The target was an OmpA family protein from an unclassified Luteococcus, possibly a single domain of it: MLLLLWLLALCWCARSSSVSVASLPEPTPGSRTFYPTAFPRPDALPTREITAVSQDLQGVVQRREGSRRLDLRLDANLLFARDSDVLLPQASTRLRGIGRELRARPPARVSITGYTDDLGSSEHGLDLSRRRAARVQAALADSLARHRVTVSGRGEEQPVVPNDSEANRARNRRVEIRVSGGVP

The starting design was a 91-residue minibinder: DDLLMNEFEAGLDNLISDMDDYEDYVDELSKKKKKEVSKFKDKQVKKAEKEQKKLLKENPGISPKEFQKKQDKGQEEAKKKYVELIAKNLQ

The predicted pose of the binder on its target:
């Protein structure tokens, strides 16, 4: 309540919304999986803090859970053959665990979106990313049966880190699963 | 075109999901204000759907990349209006 008045009147540091504040990193510009940073915020509405839970699945998935959604980030380099939508044999164990999480949630909206780094043509990246997302959907089909599922590819758009090193490009090569709705 | 229809549906679902990021604020509103905000959300989603259908009809052969670009622009405006309405009703 008073946060908005504080920003207009005195200083911008005192803010205690009705939610618990946890230390979270600033969202990457253009990233949709952490915080909405793509549009101006009237009256500096604070983004609700997301309780970040990182699953140590050998670097294959990062997990973030908010009050109304779950974001899963899958490392495409560990799921797919190079420059391919063919799933590696070891991807089945990771996807099985994700399937169990999806089945445990009430019916929800689930989006599966593929991303690439900035190498290669924009059109190739768009096509590959879509095919990778479709492959993940197919592998999870039984677990997705009660959910409304959409599949998309965004290619090199919305990088999570700048594409300025191979390490960073590897982090941008990903599939994101976003579950929204399904109130606990 | 199957690719364009997939992007159409995914875009609308993503718009709804982005608006859901602000539902904790909506939960703090009075019952009357919740109804106003919910109706506006539905109106913005319907408007975005109509605009995307019109875009596909008026631009046969539009590439998925160009469609996504135009879709993103419209959805940014819709999200902005939604957040502005929530902020106004919190005051």
């Amino acid at each position: 309540m008073l946060l908005l008045l504080w920003l207009l009147a005195l200083c911008w540091c005192a803010r205690s919304s009705s939610v618990s504040v946890a230390s979270l990193p600033e969202p990457t510009p253009g990233s949709r999986t952490f915080y909405p940073t793509a549009f101006p915020r009237p009256d500096a509405l604070p983004t609700r803090e997301i309780t970040a839970v990182s699953q140590d699945l050998q670097g294959v998935v990062q997990r973030r859970e908010g009050s109304r959604r779950l974001d899963l980030r899958l490392d495409a380099n560990l799921l797919f053959a190079r420059d391919s939508d063919v799933l590696l044999p070891q991807a089945s164990t990771r996807l099985r665990g994700i399937g169990r999480e999806l089945r445990a949630r009430p019916p929800a909206r689930v989006s599966i979106t593929g991303y690439t780094d900035d190498l290669g043509s924009s059109e190739h990246g768009l096509d590959l990313s879509r095919r990778r997302a479709a492959r993940v959907q197919a592998a999870l089909a039984d677990s997705l049966a009660r959910h409304r599922v959409t599949v998309s590819g965004r290619g090199e758009e919305q990088p999570v880190v700048p594409n300025d090193s191979e390490a960073n490009r590897a982090r941008n090569r990903r599939v994101e699963i976003r579950v929204s709705g399904g109130v606990p | 075109d199957d690719l364009l229809m997939n992007e159409f549906e995914a875009g609308l679902d993503n718009l709804i999901s982005d608006m859901d990021d602000y539902e904790d604020y909506v939960d703090e509103l009075s019952k009357k204000k919740k109804k106003e905000v919910s109706k506006f959300k539905d109106k913005q989603v319907k408007k975005a759907e109509k605009e995307q259908k019109k875009l596909l009809k008026e631009n046969p052969g539009i590439s998925p990349k160009e469609f996504q670009k135009k879709q993103d622009k419209g959805q940014e405006e819709a999200k902005k209006k939604y957040v502005e309405l929530i902020a106004k009703n919190l005051q």

All structures and outcomes here were computed, and none was measured experimentally.

The binder met the target with helices 1 and 3. Helix 1 ran across the target's strands and neighbouring loops, presenting acidic side chains to an arginine-rich surface, while its Y22 and Y25 lay against the target's L45. Helix 3 reached from the target's R154 to that same leucine.

## Round 1: positions 3 and 28

L to E at position 3 and E to K at position 28 gave a variant predicted to bind far more weakly than the parent. In helix 1, L3 had packed against the target's R130, and E28 had formed a salt bridge with its R48. The variant could not be placed reliably. Lysine might repel R48, but either edit could have been responsible.

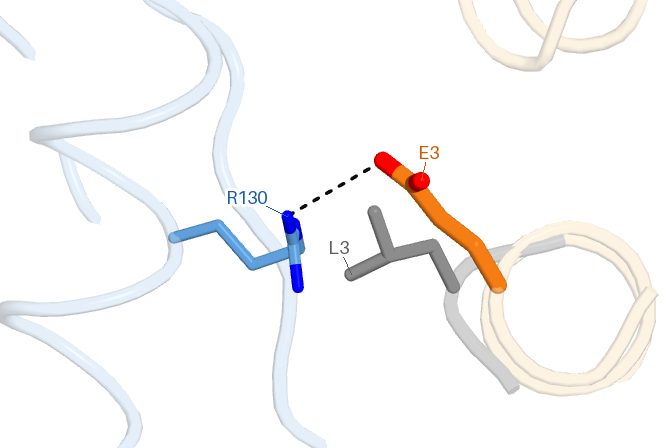
L to E at position 3 beside the target's R130, with the old side chain gray, the new one orange and target residues blue. Only one of the repeated predictions is pictured each time, with dashes for its possible hydrogen bonds; the description keeps to bonds found in a majority of the models.

## Round 2: position 7

With E to A at position 7, the design was expected to come out behind the parent. The glutamate had hydrogen-bonded to S152 on a target strand, which alanine's side chain cannot do. No dependable pose emerged, suggesting that this contact helped anchor helix 1.

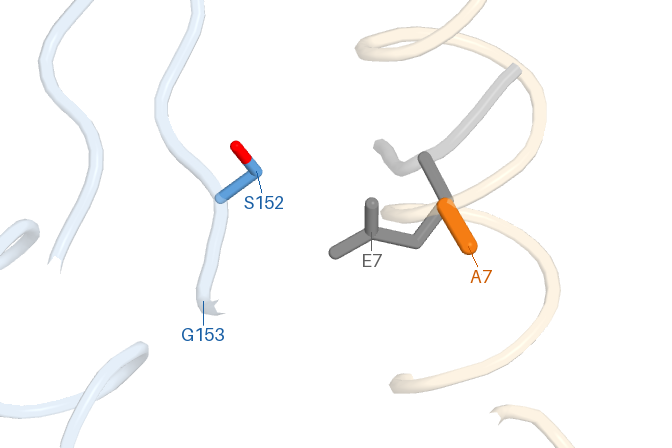
E to A at position 7, with the target's S152 and G153.

## Round 3: position 24

D to S at position 24 performed on par with the parent in the prediction. The aspartate had hydrogen-bonded to the target's R48 and S67 and paired with its R68. Serine only grazed the target's P42 in a shifted pose, so those polar contacts seemed dispensable. The parent stayed.

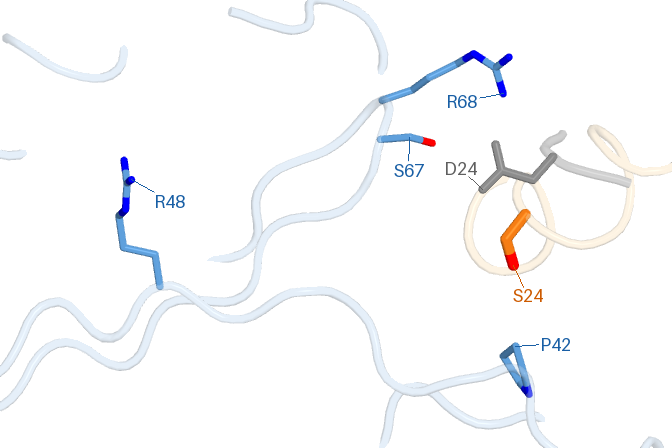
D to S at position 24, with the target's P42, R48, S67 and R68.

## Round 4: positions 25 and 28

Y to K at position 25 and E to T at position 28 weakened predicted binding. Y25 had rested on the target's L45, P46 and R48 and hydrogen-bonded to the P46 backbone. The variant had no trustworthy pose, and the loss of the ring could not be separated from that of E28's salt bridge.

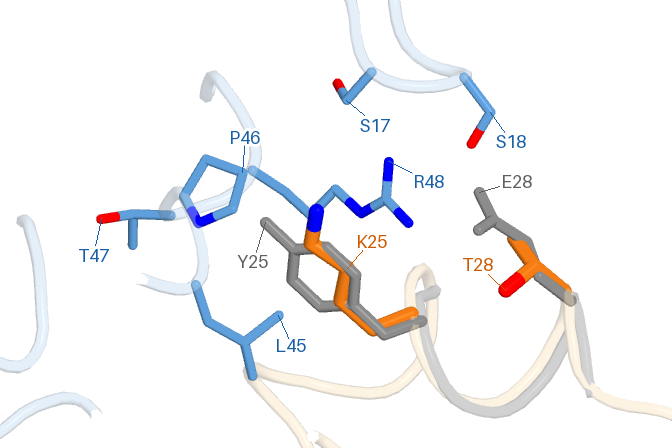
Y to K at position 25 and E to T at position 28, laid onto the parent's pose, near the target's L45, P46, T47 and R48.

## Round 5: positions 22 and 25

Y to I at position 22 and Y to R at position 25 were expected to put the design far behind the parent. Y22 had packed on the target's F39 and L45, so both rings covering L45 went at once. The binder's position became uncertain, perhaps because this hydrophobic patch needed broad side chains.

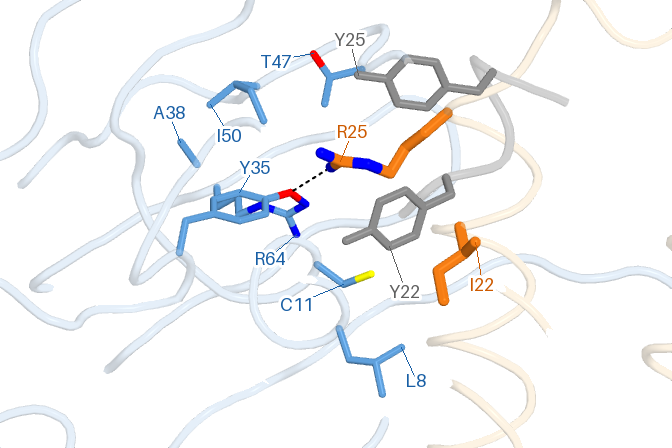
Y to I at position 22 and Y to R at position 25, with target residues including Y35, A38, T47 and I50.

## Round 6: position 68

Q to F at position 68, in helix 3, performed about as well as the parent in the model. Glutamine had hydrogen-bonded to the target's G153 backbone and leaned on R154; phenylalanine packed against L126, R154 and E157. The pose shifted, and the binder's E7 traded the target's S152 for G153. Gains and losses apparently cancelled, and the edit was not kept.

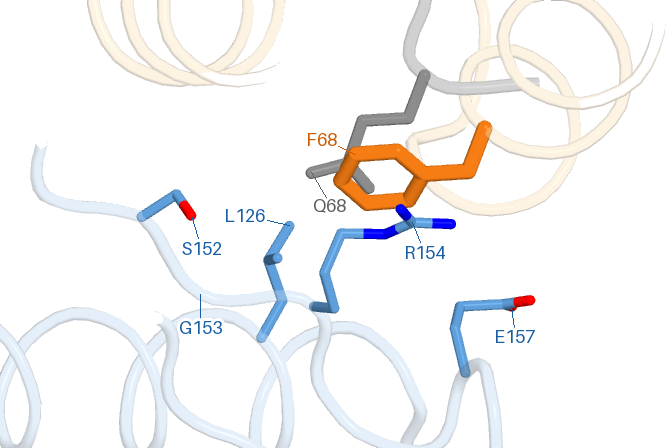
Q to F at position 68, with the target's L126, G153, R154 and E157.

## Round 7: positions 7 and 84

E to S at position 7 with E to K at position 84 was predicted to bind less tightly than the parent. The binder's E84 had only brushed the target's P42, and neither new residue held a steady contact in the shifted pose. Serine was probably too short to replace glutamate's bond to the target's S152, though the lysine may also have mattered.

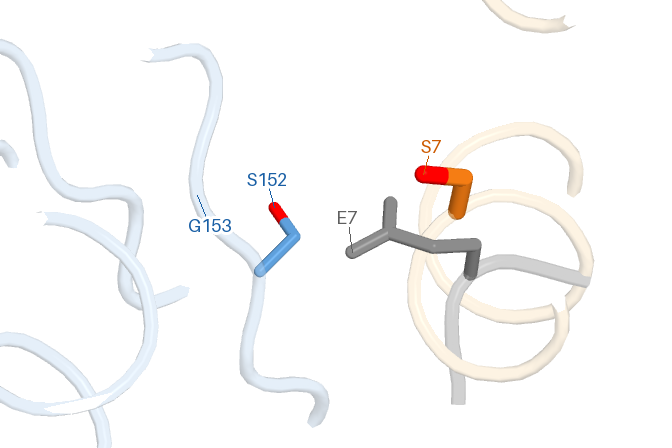
E to S at position 7, with the target's S152 and G153.

## Round 8: positions 10 and 23

A to N at position 10 and E to Q at position 23 were expected to leave the design well behind the parent. A10 had lightly touched the target's T150, V151 and S152, and E23 had packed on its R68. With no reliable pose, crowding at the strand and loss of charge near the arginine both remained possible explanations.

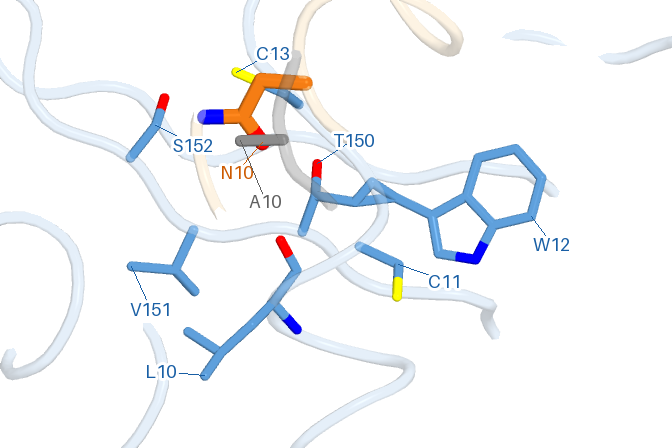
A to N at position 10, with target residues including T150, V151 and S152.

## Round 9: positions 24 and 87

D to H at position 24 with A to E at position 87 performed worse than the parent in the prediction. Histidine replaced aspartate's polar contacts with packing on the target's P42 and L45, while residue 87 moved from L45 to the target's A38 and F39. The binder's Y25 lost its hold on L45 and P46, plausibly the costly part of the rearrangement.

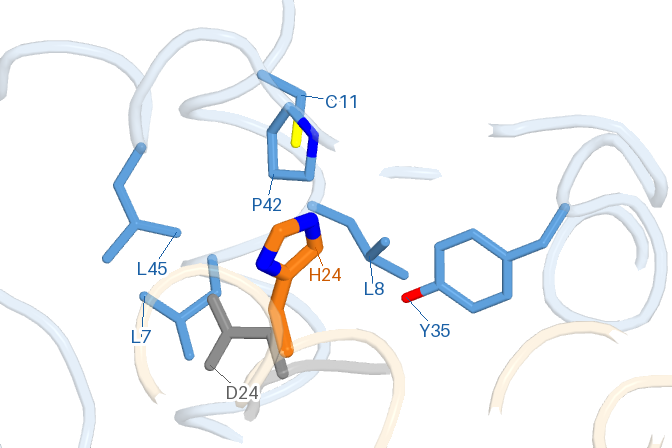
D to H at position 24, with the old binder laid onto the new pose, near target residues including Y35, P42 and L45.

## Round 10: position 20

D to E at position 20 tightened predicted binding. Aspartate had only skimmed the target's R68, S180 and G181. Glutamate, one methylene longer, formed a salt bridge with R109 and a hydrogen bond to the G181 backbone. As the pose adjusted, the binder's D13 gave up its own bridge to R109, and its N14 gained a hydrogen bond to the target's S111. The extra reach seemed to make the charge useful, and this variant became the parent.

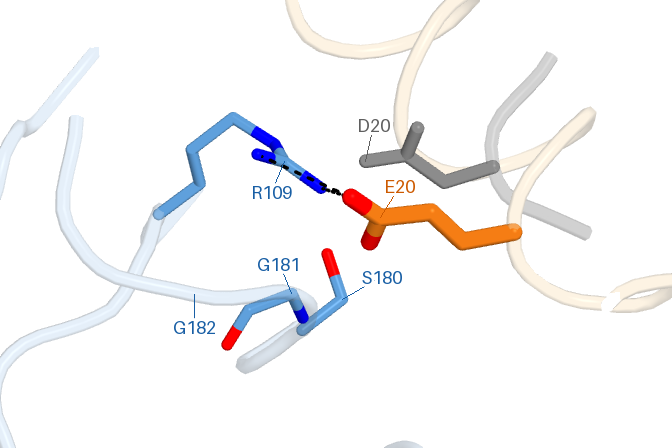
D to E at position 20, with the target's R109, S180 and G181.

## Round 11: positions 24 and 64

D to S at position 24 and P to V at position 64 were expected to come out ahead of the parent. Serine gave up the bonds to the target's S67 and R68. In helix 3, valine packed against the target's L126, which proline had hardly reached, and the pose shifted. Since serine alone had been neutral in an earlier parent, this hydrophobic contact was the likelier benefit, though valine was never tried alone. Both edits were carried forward.

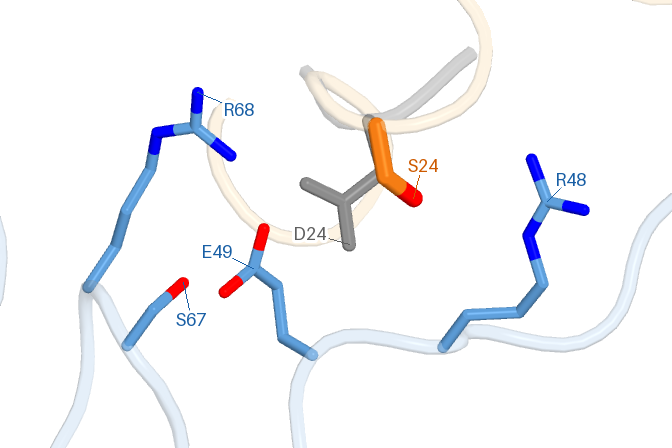
D to S at position 24, with the target's R48, E49, S67 and R68.

## Round 12: positions 3 and 68

L to I at position 3 with Q to H at position 68 outperformed the parent in the model. Isoleucine preserved the packing on the target's R130. Histidine let go of the target's G153 backbone but packed on R154 and E157 and hydrogen-bonded to E157. The pose moved, and the binder's K65 lost its bond to the target's S122. Combining a ring with a hydrogen bond may have helped, although the edits were not separated. Both were kept.

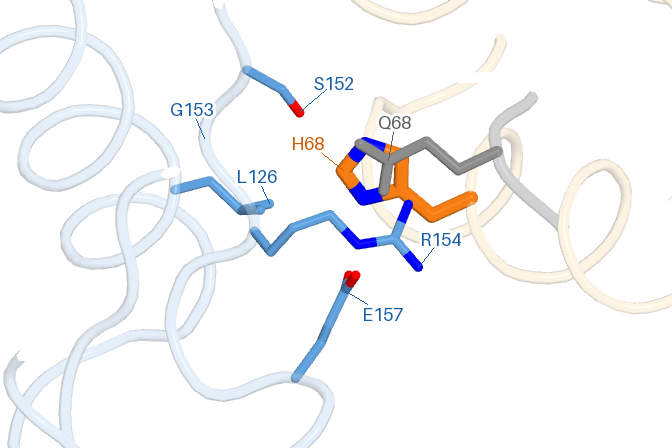
Q to H at position 68, with the target's L126, G153, R154 and E157.

## Round 13: positions 24 and 68

S to D at position 24 and H to F at position 68 were predicted to bind more weakly than the parent. Aspartate regained its bonds to the target's S67 and R68, while phenylalanine packed on L126 and R154 but lost E157. In the shifted pose, the restored salt bridge apparently could not make up for the missing histidine.

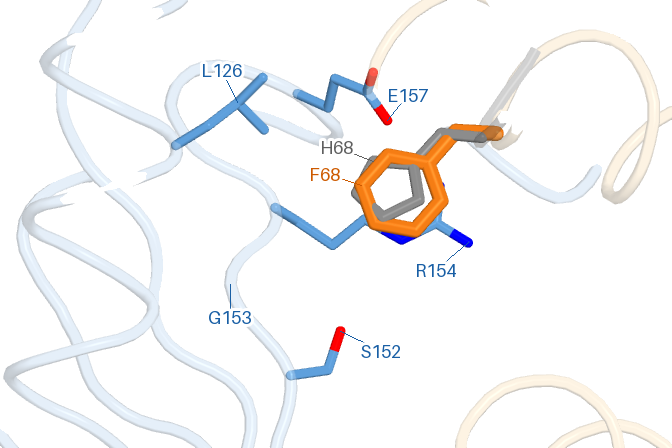
H to F at position 68, with the target's L126, R154 and E157.

## Round 14: positions 7 and 84

With E to D at position 7 and E to L at position 84, the design was expected to trail the parent. E7 had hydrogen-bonded to the target's S152 and G153 backbone; the shorter aspartate paired with R130 instead as the pose shifted. Residue 84 made no lasting contact before or after. Charge alone did not seem enough at position 7.

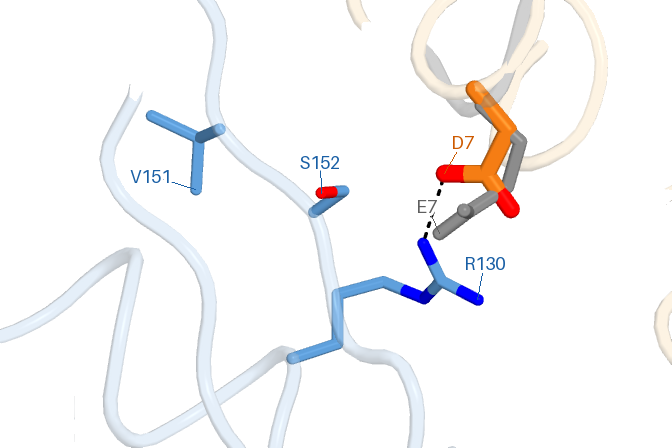
E to D at position 7, with the old binder laid onto the new pose, near the target's R130, V151 and S152.

## Round 15: positions 7 and 87

E to L at position 7 with A to M at position 87 performed far worse than the parent in the prediction. Leucine could not supply glutamate's hydrogen bonds, and methionine added bulk where alanine had just touched the target's L45. No convincing pose was found, leaving each edit's share unresolved.

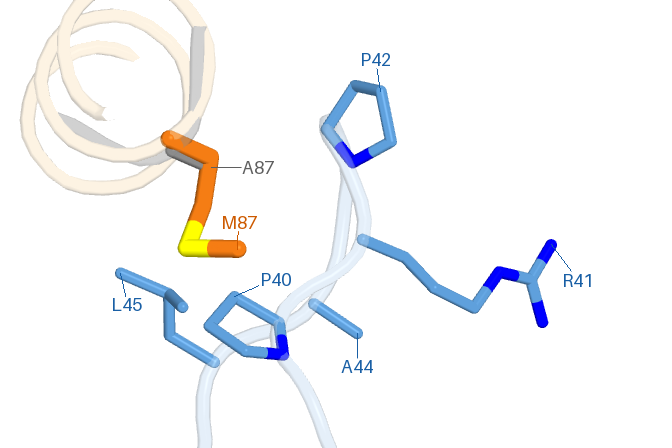
A to M at position 87, laid onto the parent's pose, near the target's P42, A44 and L45.

## Round 16: position 68

H to F at position 68, on its own, lowered predicted binding. Phenylalanine again packed on the target's L126 and R154 without engaging E157. The binder's N6 gained a hydrogen bond to the target's V151 backbone, but this apparently did not compensate for histidine's bond to E157. The parent was retained.

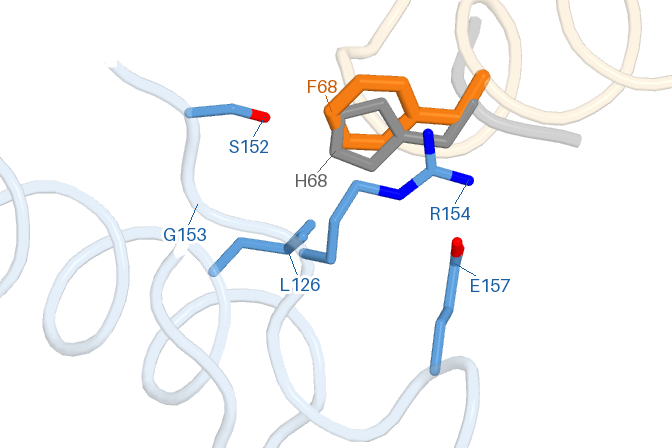
H to F at position 68, with the target's L126, G153, R154 and E157.

## The resulting design

The best design came from round 12 and carried I3, E20, S24, V64 and H68: DDILMNEFEAGLDNLISDMEDYESYVDELSKKKKKEVSKFKDKQVKKAEKEQKKLLKENPGISVKEFHKKQDKGQEEAKKKYVELIAKNLQ

It was predicted to bind far better than the starting design, with a confidently modelled interface.

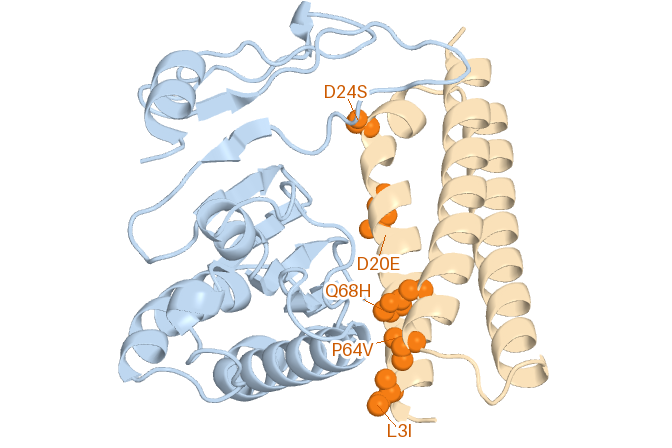
The whole final complex, with the target pale blue, the binder pale orange and side chains that differ from the start as orange spheres.

## What this target wants

Along helix 1, the predictions favored glutamate at position 7, reaching the target's S152 and G153, and at position 20, reaching its R109. The binder's D13, D18, D21 and E28 paired with the target's R148, R178, R69 and R48 respectively, though none was tested alone. Position 24 did not need its charge. Around the target's L45, the favored design kept the binder's Y22 and Y25, joined by V83, I86 and L90. Elsewhere it placed isoleucine at position 3 against the target's R130, valine at 64 against L126, and histidine at 68 bonding to E157.

The predictions argued against shortening position 7 or making it nonpolar, and against replacing histidine 68 with a purely hydrophobic ring. More tentatively, since these edits came in pairs, they disfavored replacing the tyrosines, removing the acid at position 28, and enlarging the alanines at 10 and 87.